# Recognizing a CheY-like receiver domain with a nanobody

A surface that mixes hydrophobic and charged side chains poses a chemical problem: a binder must cover the former while compensating the latter for any water it displaces. The target, a CheY or CheY-like receiver domain from Maricaulis, presents such a site on a helix and nearby loops.

Target sequence: MKRILLVEDHEADSAEIKAAFERFSLDVQLEHARSTQLAWEMMQCWAMAPGGRRPACVLLGQLTGPRDGLWLLERMQEDRRFRQLPVIALSREAGMSERARVFSNVVGALERPVDELAWRRVISSVARISQALPDLAGA

Starting nanobody: EVQLVESGGGLVQPGRSLTLSCAASGFTVSSPTMGWYRQAPGKQRELVAAIFGRAAVYADSVKGRFTISRDNAKNSIYLQMNSLRPEDTALYYCAAEYPNSYPLYWGQGTQVTVSS

Modelled complex:
Amino acid sequence: MKRILLVEDHEADSAEIKAAFERFSLDVQLEHARSTQLAWEMMQCWAMAPGGRRPACVLLGQLTGPRDGLWLLERMQEDRRFRQLPVIALSREAGMSERARVFSNVVGALERPVDELAWRRVISSVARISQALPDLAGA
Amino acid sequence: EVQLVESGGGLVQPGRSLTLSCAASGFTVSSPTMGWYRQAPGKQRELVAAIFGRAAVYADSVKGRFTISRDNAKNSIYLQMNSLRPEDTALYYCAAEYPNSYPLYWGQGTQVTVSS
């Protein structure tokens, strides 16, 4: 079972994303970090597993404060274990989406969906990306 | 030089508990990520649990039974193993890793044997 790491600090947005995931019959485990700091700490733990299961991708919301989504992307860029881990950024601001796109592991930078059909498209993209990735650590 | 020293292994009956300890020394930067691995005969070494900051992760086979904890003042981690089963029998290793490309450091291991 592949893991997808959701990084999102807004409770209502997190619930909406989780509800969208439940509507797919997809064999993934959704992990939720309510801050970029916690997300980074979880990644550090997962990196210890040689053959372990780090997330297949990160679904990155628009977070507030000095440790926002760009802060997390910078941490990932500096760490060889995570530099190539795919990220899909969801943001309400075009400037944030454009700044995220400068990172080579950001494979999608989308505006936050506003309806169920748009959410289904985002969830399908995340599912497709996570299914395409090799199991880097083997079994 | 980094050193990891495990203790607390032994022979126990199924259903009983053990606590493993790992004391770390020689680290020159702030707290590394630390964890417990195990290797049973004929199997690959697997992560049991890891801890960094407030985050902890567990292997699915031990979730709900094992708890990792950290005492930063003693630079030590612990593994509380409850409801032990024969399949938990393995050599248990402490490990530590820095985020910034330092190599993974290993202890020598402590044997846990669960049998009647």

All structures and binding outcomes here are computer predictions, not measurements. Numbering is sequential along each chain, rather than by an antibody scheme, and residues are the binder's unless labelled as the target's.

The starting design, the first lead, surrounds target M48 with T33, Y37, L47 and A50. CDR2 lies along target E41 to W46, and CDR3 reaches target Q44 and R81.

## A to V at 96, S to G at 101

Swap in A to V at position 96 and S to G at position 101, and predicted binding ends up far weaker. In CDR3, A96 grazes target M48, while S101 has no stable contact. The mutant cannot be placed reliably, and neither change can be blamed alone.

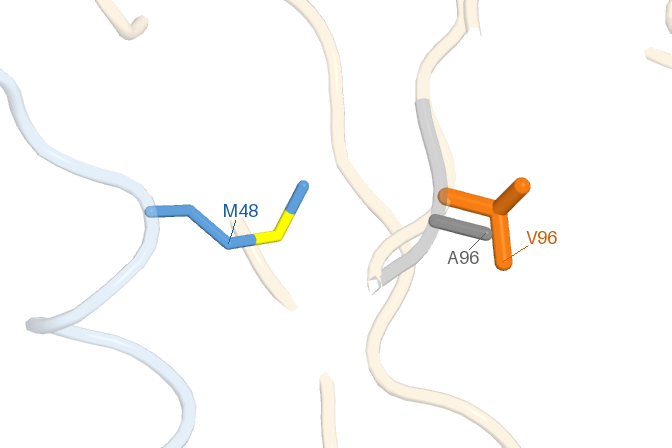
A to V at position 96 beside target M48, with the old side chain gray, the new orange and the target blue. Throughout, dashed lines are the polar contacts of just the one model drawn; a bond that most other predictions lack is treated as absent in the text.

## A to F at 50

When A to F at position 50 enters the current lead, modelled binding declines sharply. A50 in CDR2 rests against target C45 and M48. No dependable pose remains, suggesting that the space cannot hold a ring.

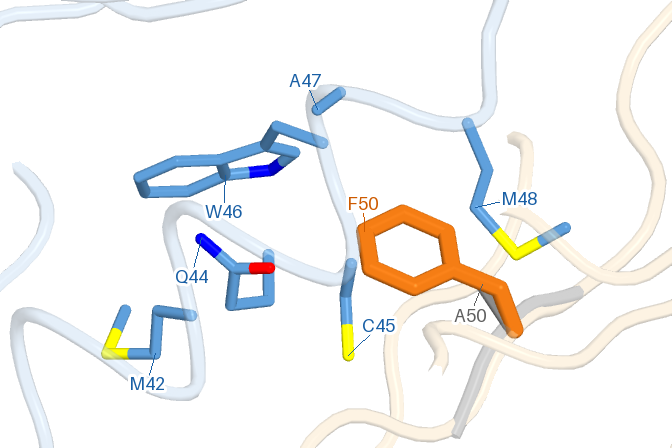
A to F at position 50, overlaid on the earlier pose near target C45, W46 and M48.

## T to R at 33, I to W at 51, S to D at 101

Carrying T to R at position 33, I to W at position 51 and S to D at position 101, the nanobody is expected to bind far more weakly. T33 in CDR1 meets target M48, and I51 skims target C45. Larger residues may crowd the helix, but the mutant's placement is uncertain.

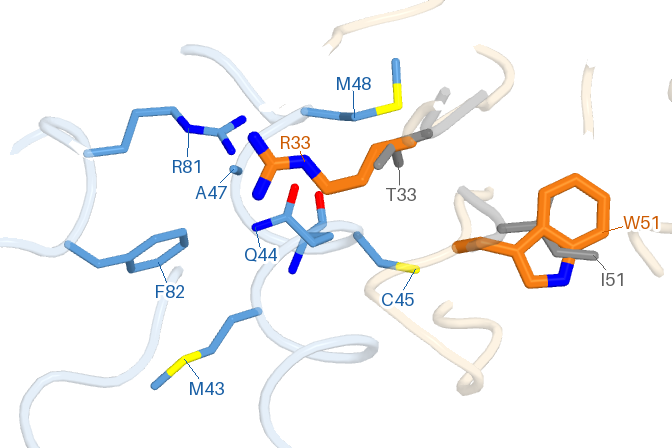
T to R at position 33 and I to W at position 51, overlaid on the earlier pose near target C45 and M48.

## M to L at 34, F to H at 52, A to K at 55

With M to L at position 34, F to H at position 52 and A to K at position 55, estimated affinity is far lower. In the current lead, M34 brushes target M48, F52 covers target E41 and Q44, and A55 fits against target E41 and M42. Lysine could in principle pair with the glutamate, but no trustworthy pose supports this.

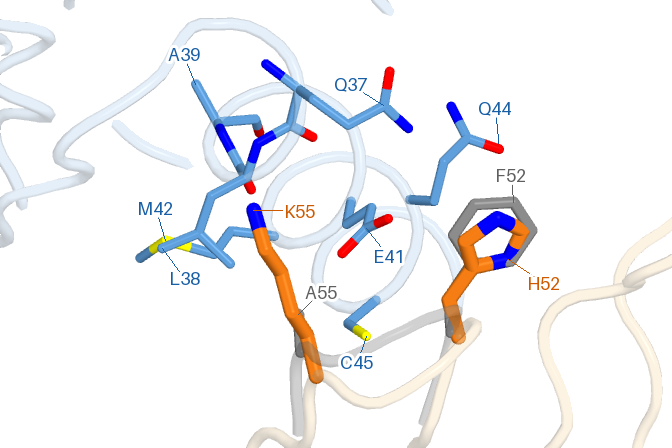
F to H at position 52 and A to K at position 55, overlaid on the earlier pose near target E41, M42 and Q44.

## P to K at 99

The mutant with P to K at position 99 is predicted to keep about the same affinity. This CDR3 position loses its packing against target Q44, and K63 comes near the like charge of target R3. Neither seems to matter much, and the starting design remains the current lead.

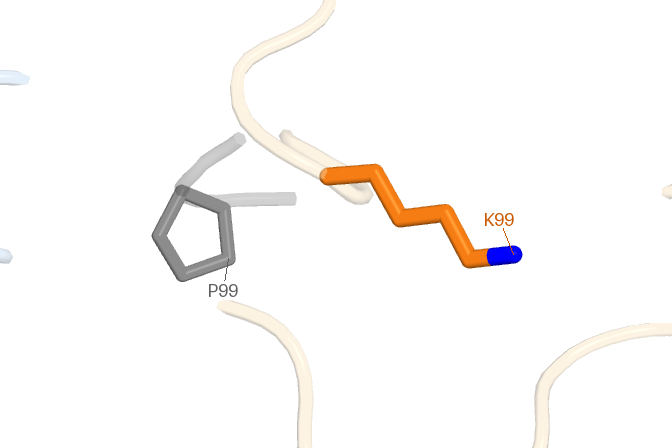
P to K at position 99, with the old binder overlaid on the new pose and no target residue in range.

## V to L at 57, A to G at 96, E to F at 97

Swap in V to L at position 57, A to G at position 96 and E to F at position 97, and computed binding ends up much weaker. V57 lies against target C45 and W46, and E97 forms a salt bridge with target R81. Without a credible mutant pose, altered packing cannot be separated from glycine's added flexibility.

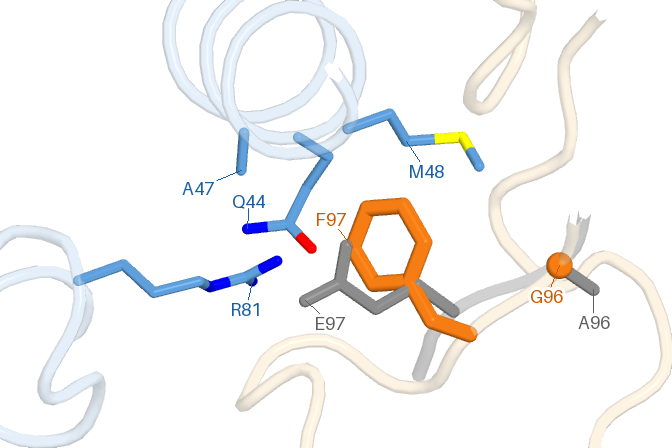
E to F at position 97 and A to G at position 96, overlaid on the earlier pose near target M48 and R81.

## E to S at 97

When E to S at position 97 is introduced, predicted binding improves. The salt bridge to target R81 disappears and serine makes no lasting contact, so contacts do not explain the gain. Possibly, stripping water from a carboxylate near target M48 costs more than the ion pair repays. This mutant becomes the current lead.

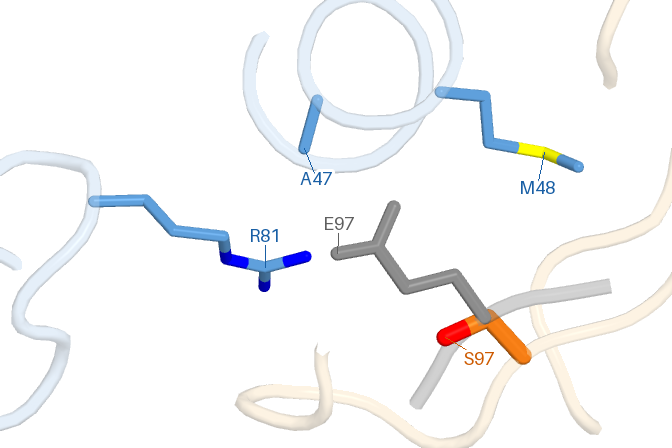
E to S at position 97 beside target A47, M48 and R81.

## N to P at 100, P to E at 103

Carrying N to P at position 100 and P to E at position 103, the nanobody is expected to bind more strongly. N100 leans on target D79, whereas P100 makes a backbone hydrogen bond to target R80. Position 103 stays unengaged, but Y102 now settles against target R81. Moving the proline may reshape CDR3, and both changes are kept.

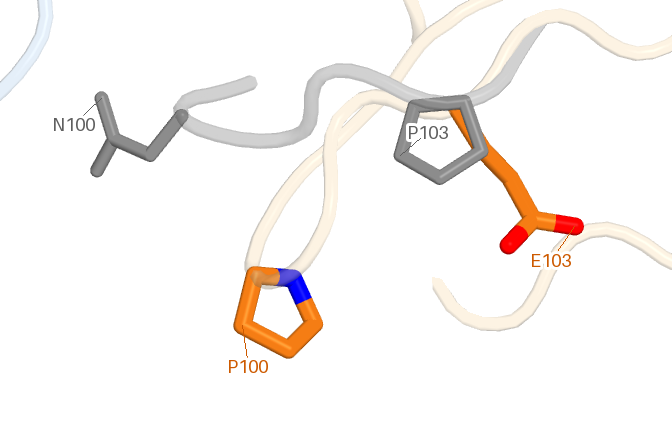
N to P at position 100 and P to E at position 103, with the old binder overlaid on the new pose and no target residue in range.

## L to M at 104

With L to M at position 104, estimated affinity is close to the current lead's. Flexible methionine in CDR3 packs against target M48, which leucine only grazes, yet brings no evident benefit. L104 stays.

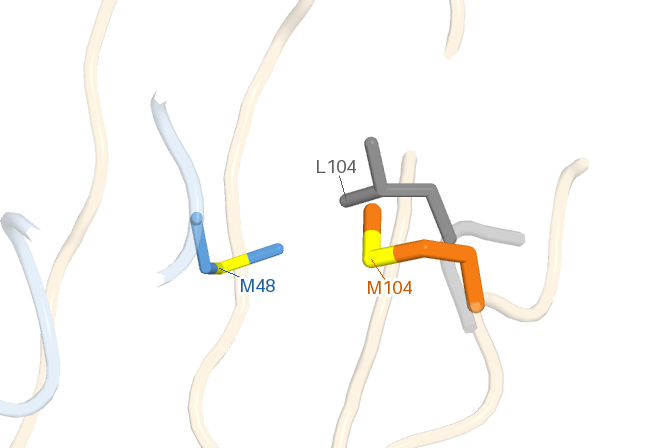
L to M at position 104 beside target M48.

## A to S at 50 and 56, S to Q at 97

The mutant with A to S at positions 50 and 56 and S to Q at position 97 is predicted to gain affinity. S50 keeps alanine's packing on target C45, hydrogen bonds to that residue's backbone and also meets target M48. Position 56, previously free, just reaches target C45.

Where S97 brushes target M48 in the current lead, the longer Q97 lies against it and hydrogen bonds to target R81 without bringing a charge. Y102 adds packing and a hydrogen bond with target D79. Credit cannot be divided, and all three changes carry forward.

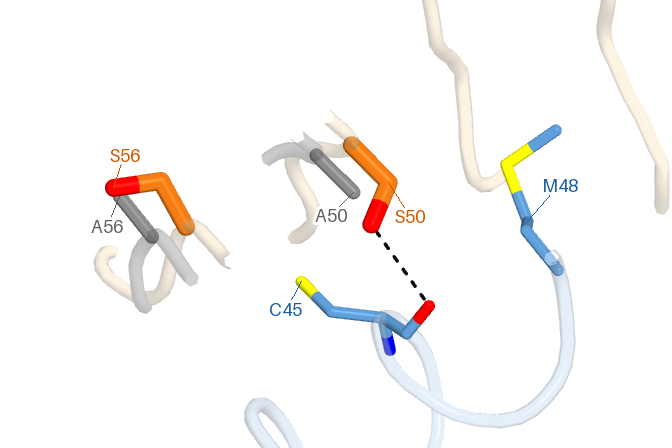
A to S at positions 50 and 56 beside target C45 and M48.

## R to N at 54

Swap in R to N at position 54, and modelled binding ends up much like the current lead's. Both residues hydrogen bond to target E41 through the CDR2 backbone, which probably explains the tolerance. R54 stays.

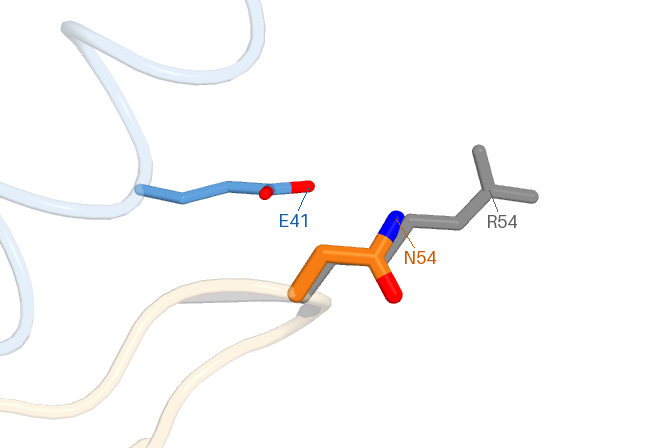
R to N at position 54 beside target E41.

## A to Y at 96

When A to Y at position 96 is introduced, predicted binding declines. Tyrosine, like alanine, only skims target M48, so the contacts offer no explanation. The ring may disturb the base of CDR3, and A96 stays.

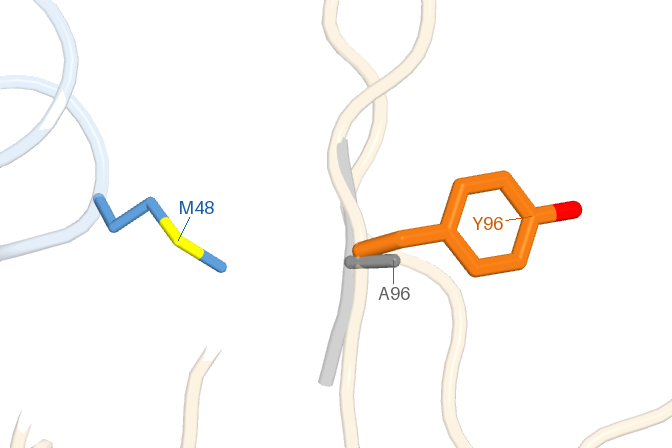
A to Y at position 96 beside target M48.

## G to R at 53, L to F at 104

Carrying G to R at position 53 and L to F at position 104, the nanobody is expected to bind more weakly. Glancing contacts become fuller packing, R53 against target E41 and F104 against target M48. Loop strain may outweigh the added contact, and neither change is kept.

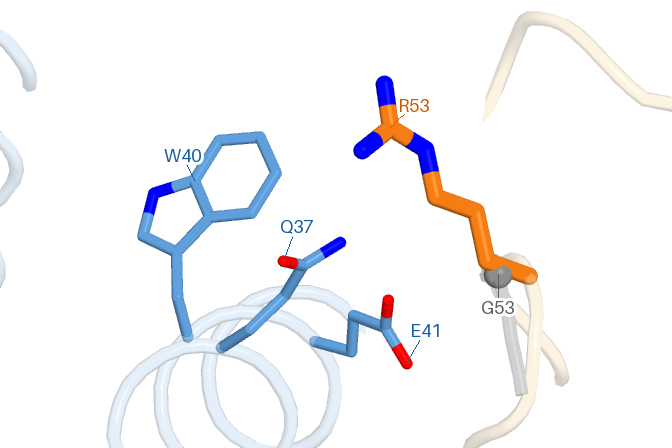
G to R at position 53 beside target Q37, W40 and E41.

## F to Y at 52, A to S at 55

With F to Y at position 52 and A to S at position 55, estimated affinity is lower. Y52 still covers target E41 and Q44. S55 adds hydrogen bonding to target E41 but loses alanine's contact with target M42. The new hydroxyls may not repay their lost hydration, and the current lead stands.

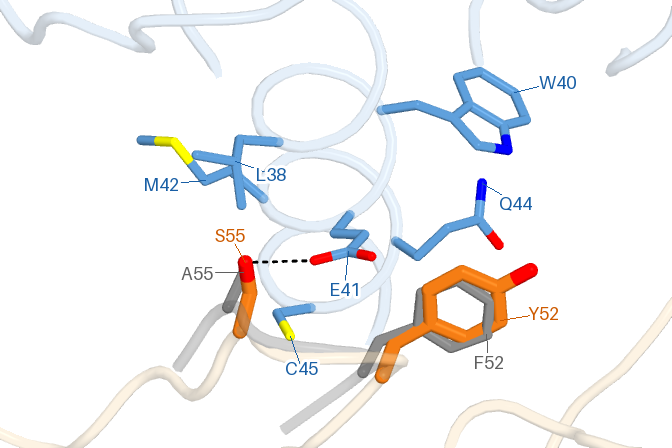
F to Y at position 52 and A to S at position 55 beside target E41, M42 and Q44.

## S to D at 56, Y to R at 102

The mutant with S to D at position 56 and Y to R at position 102 is predicted to lose affinity. D56 remains at the fringe of target C45. R102 gives up tyrosine's hold on target D79 and R81, perhaps repelled by the latter, and Q97 no longer packs against target M48. These losses are a plausible cause, though D56 may contribute. Neither change is kept.

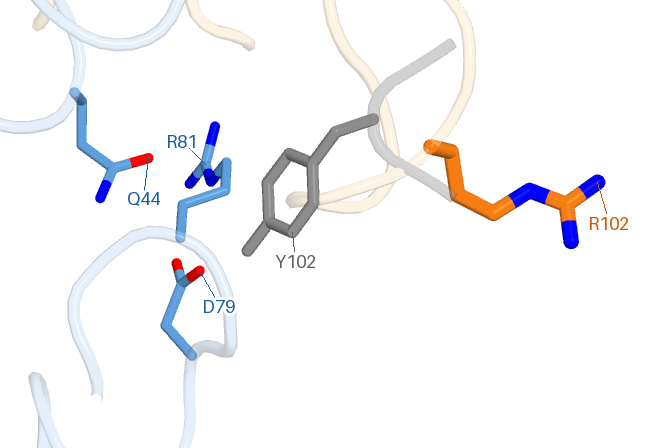
Y to R at position 102 beside target Q44, D79 and R81.

## G to Y at 35, S to W at 50, V to Y at 57

Swap in G to Y at position 35, S to W at position 50 and V to Y at position 57, and computed binding ends up far weaker. G35 grazes target M48, while S50 and V57 together hug target C45, W46 and M48. No reliable pose emerges, probably because the rings crowd the helix. The current lead stands.

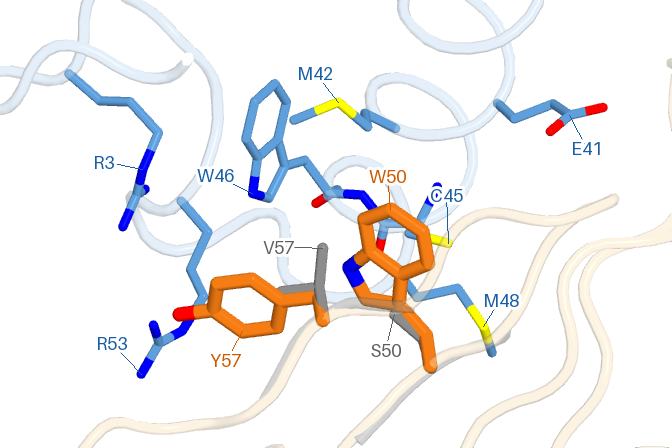
S to W at position 50 and V to Y at position 57, overlaid on the earlier pose near target C45, W46 and M48.

## The resulting design

The best design carries A to S at positions 50 and 56, E to Q at position 97, N to P at position 100 and P to E at position 103. It is predicted to bind far better than the start, with a confidently modelled interface.

Final sequence: EVQLVESGGGLVQPGRSLTLSCAASGFTVSSPTMGWYRQAPGKQRELVASIFGRASVYADSVKGRFTISRDNAKNSIYLQMNSLRPEDTALYYCAAQYPPSYELYWGQGTQVTVSS

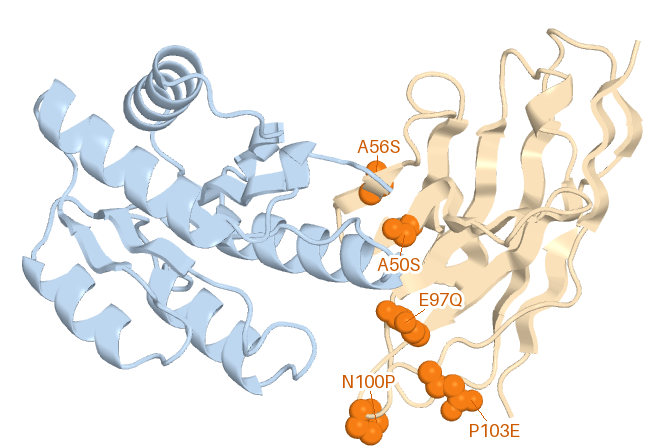
The final complex, with the target pale blue, the binder pale orange and side chains that differ from the start as orange spheres.

## What this target wants

The predictions favor a close fit around target M48, supplied by T33, L47 and Y37, which also hydrogen bonds to its backbone. Along the helix, they favor a small residue at position 50, with serine able to bond to the backbone of target C45, and nonpolar packing from F52, A55 and V57. Position 54 works through its backbone and accepts arginine or asparagine.

Facing target D79 and R81, they favor neutral hydrogen-bonding partners, Q97 and Y102, in a loop carrying P100 and E103. They disfavor glutamate at position 97 and aromatic bulk at positions 50 and 96. Combined changes also caution against arginine at position 102 and more polar residues at positions 52 and 55. An added contact does not by itself ensure stronger predicted binding.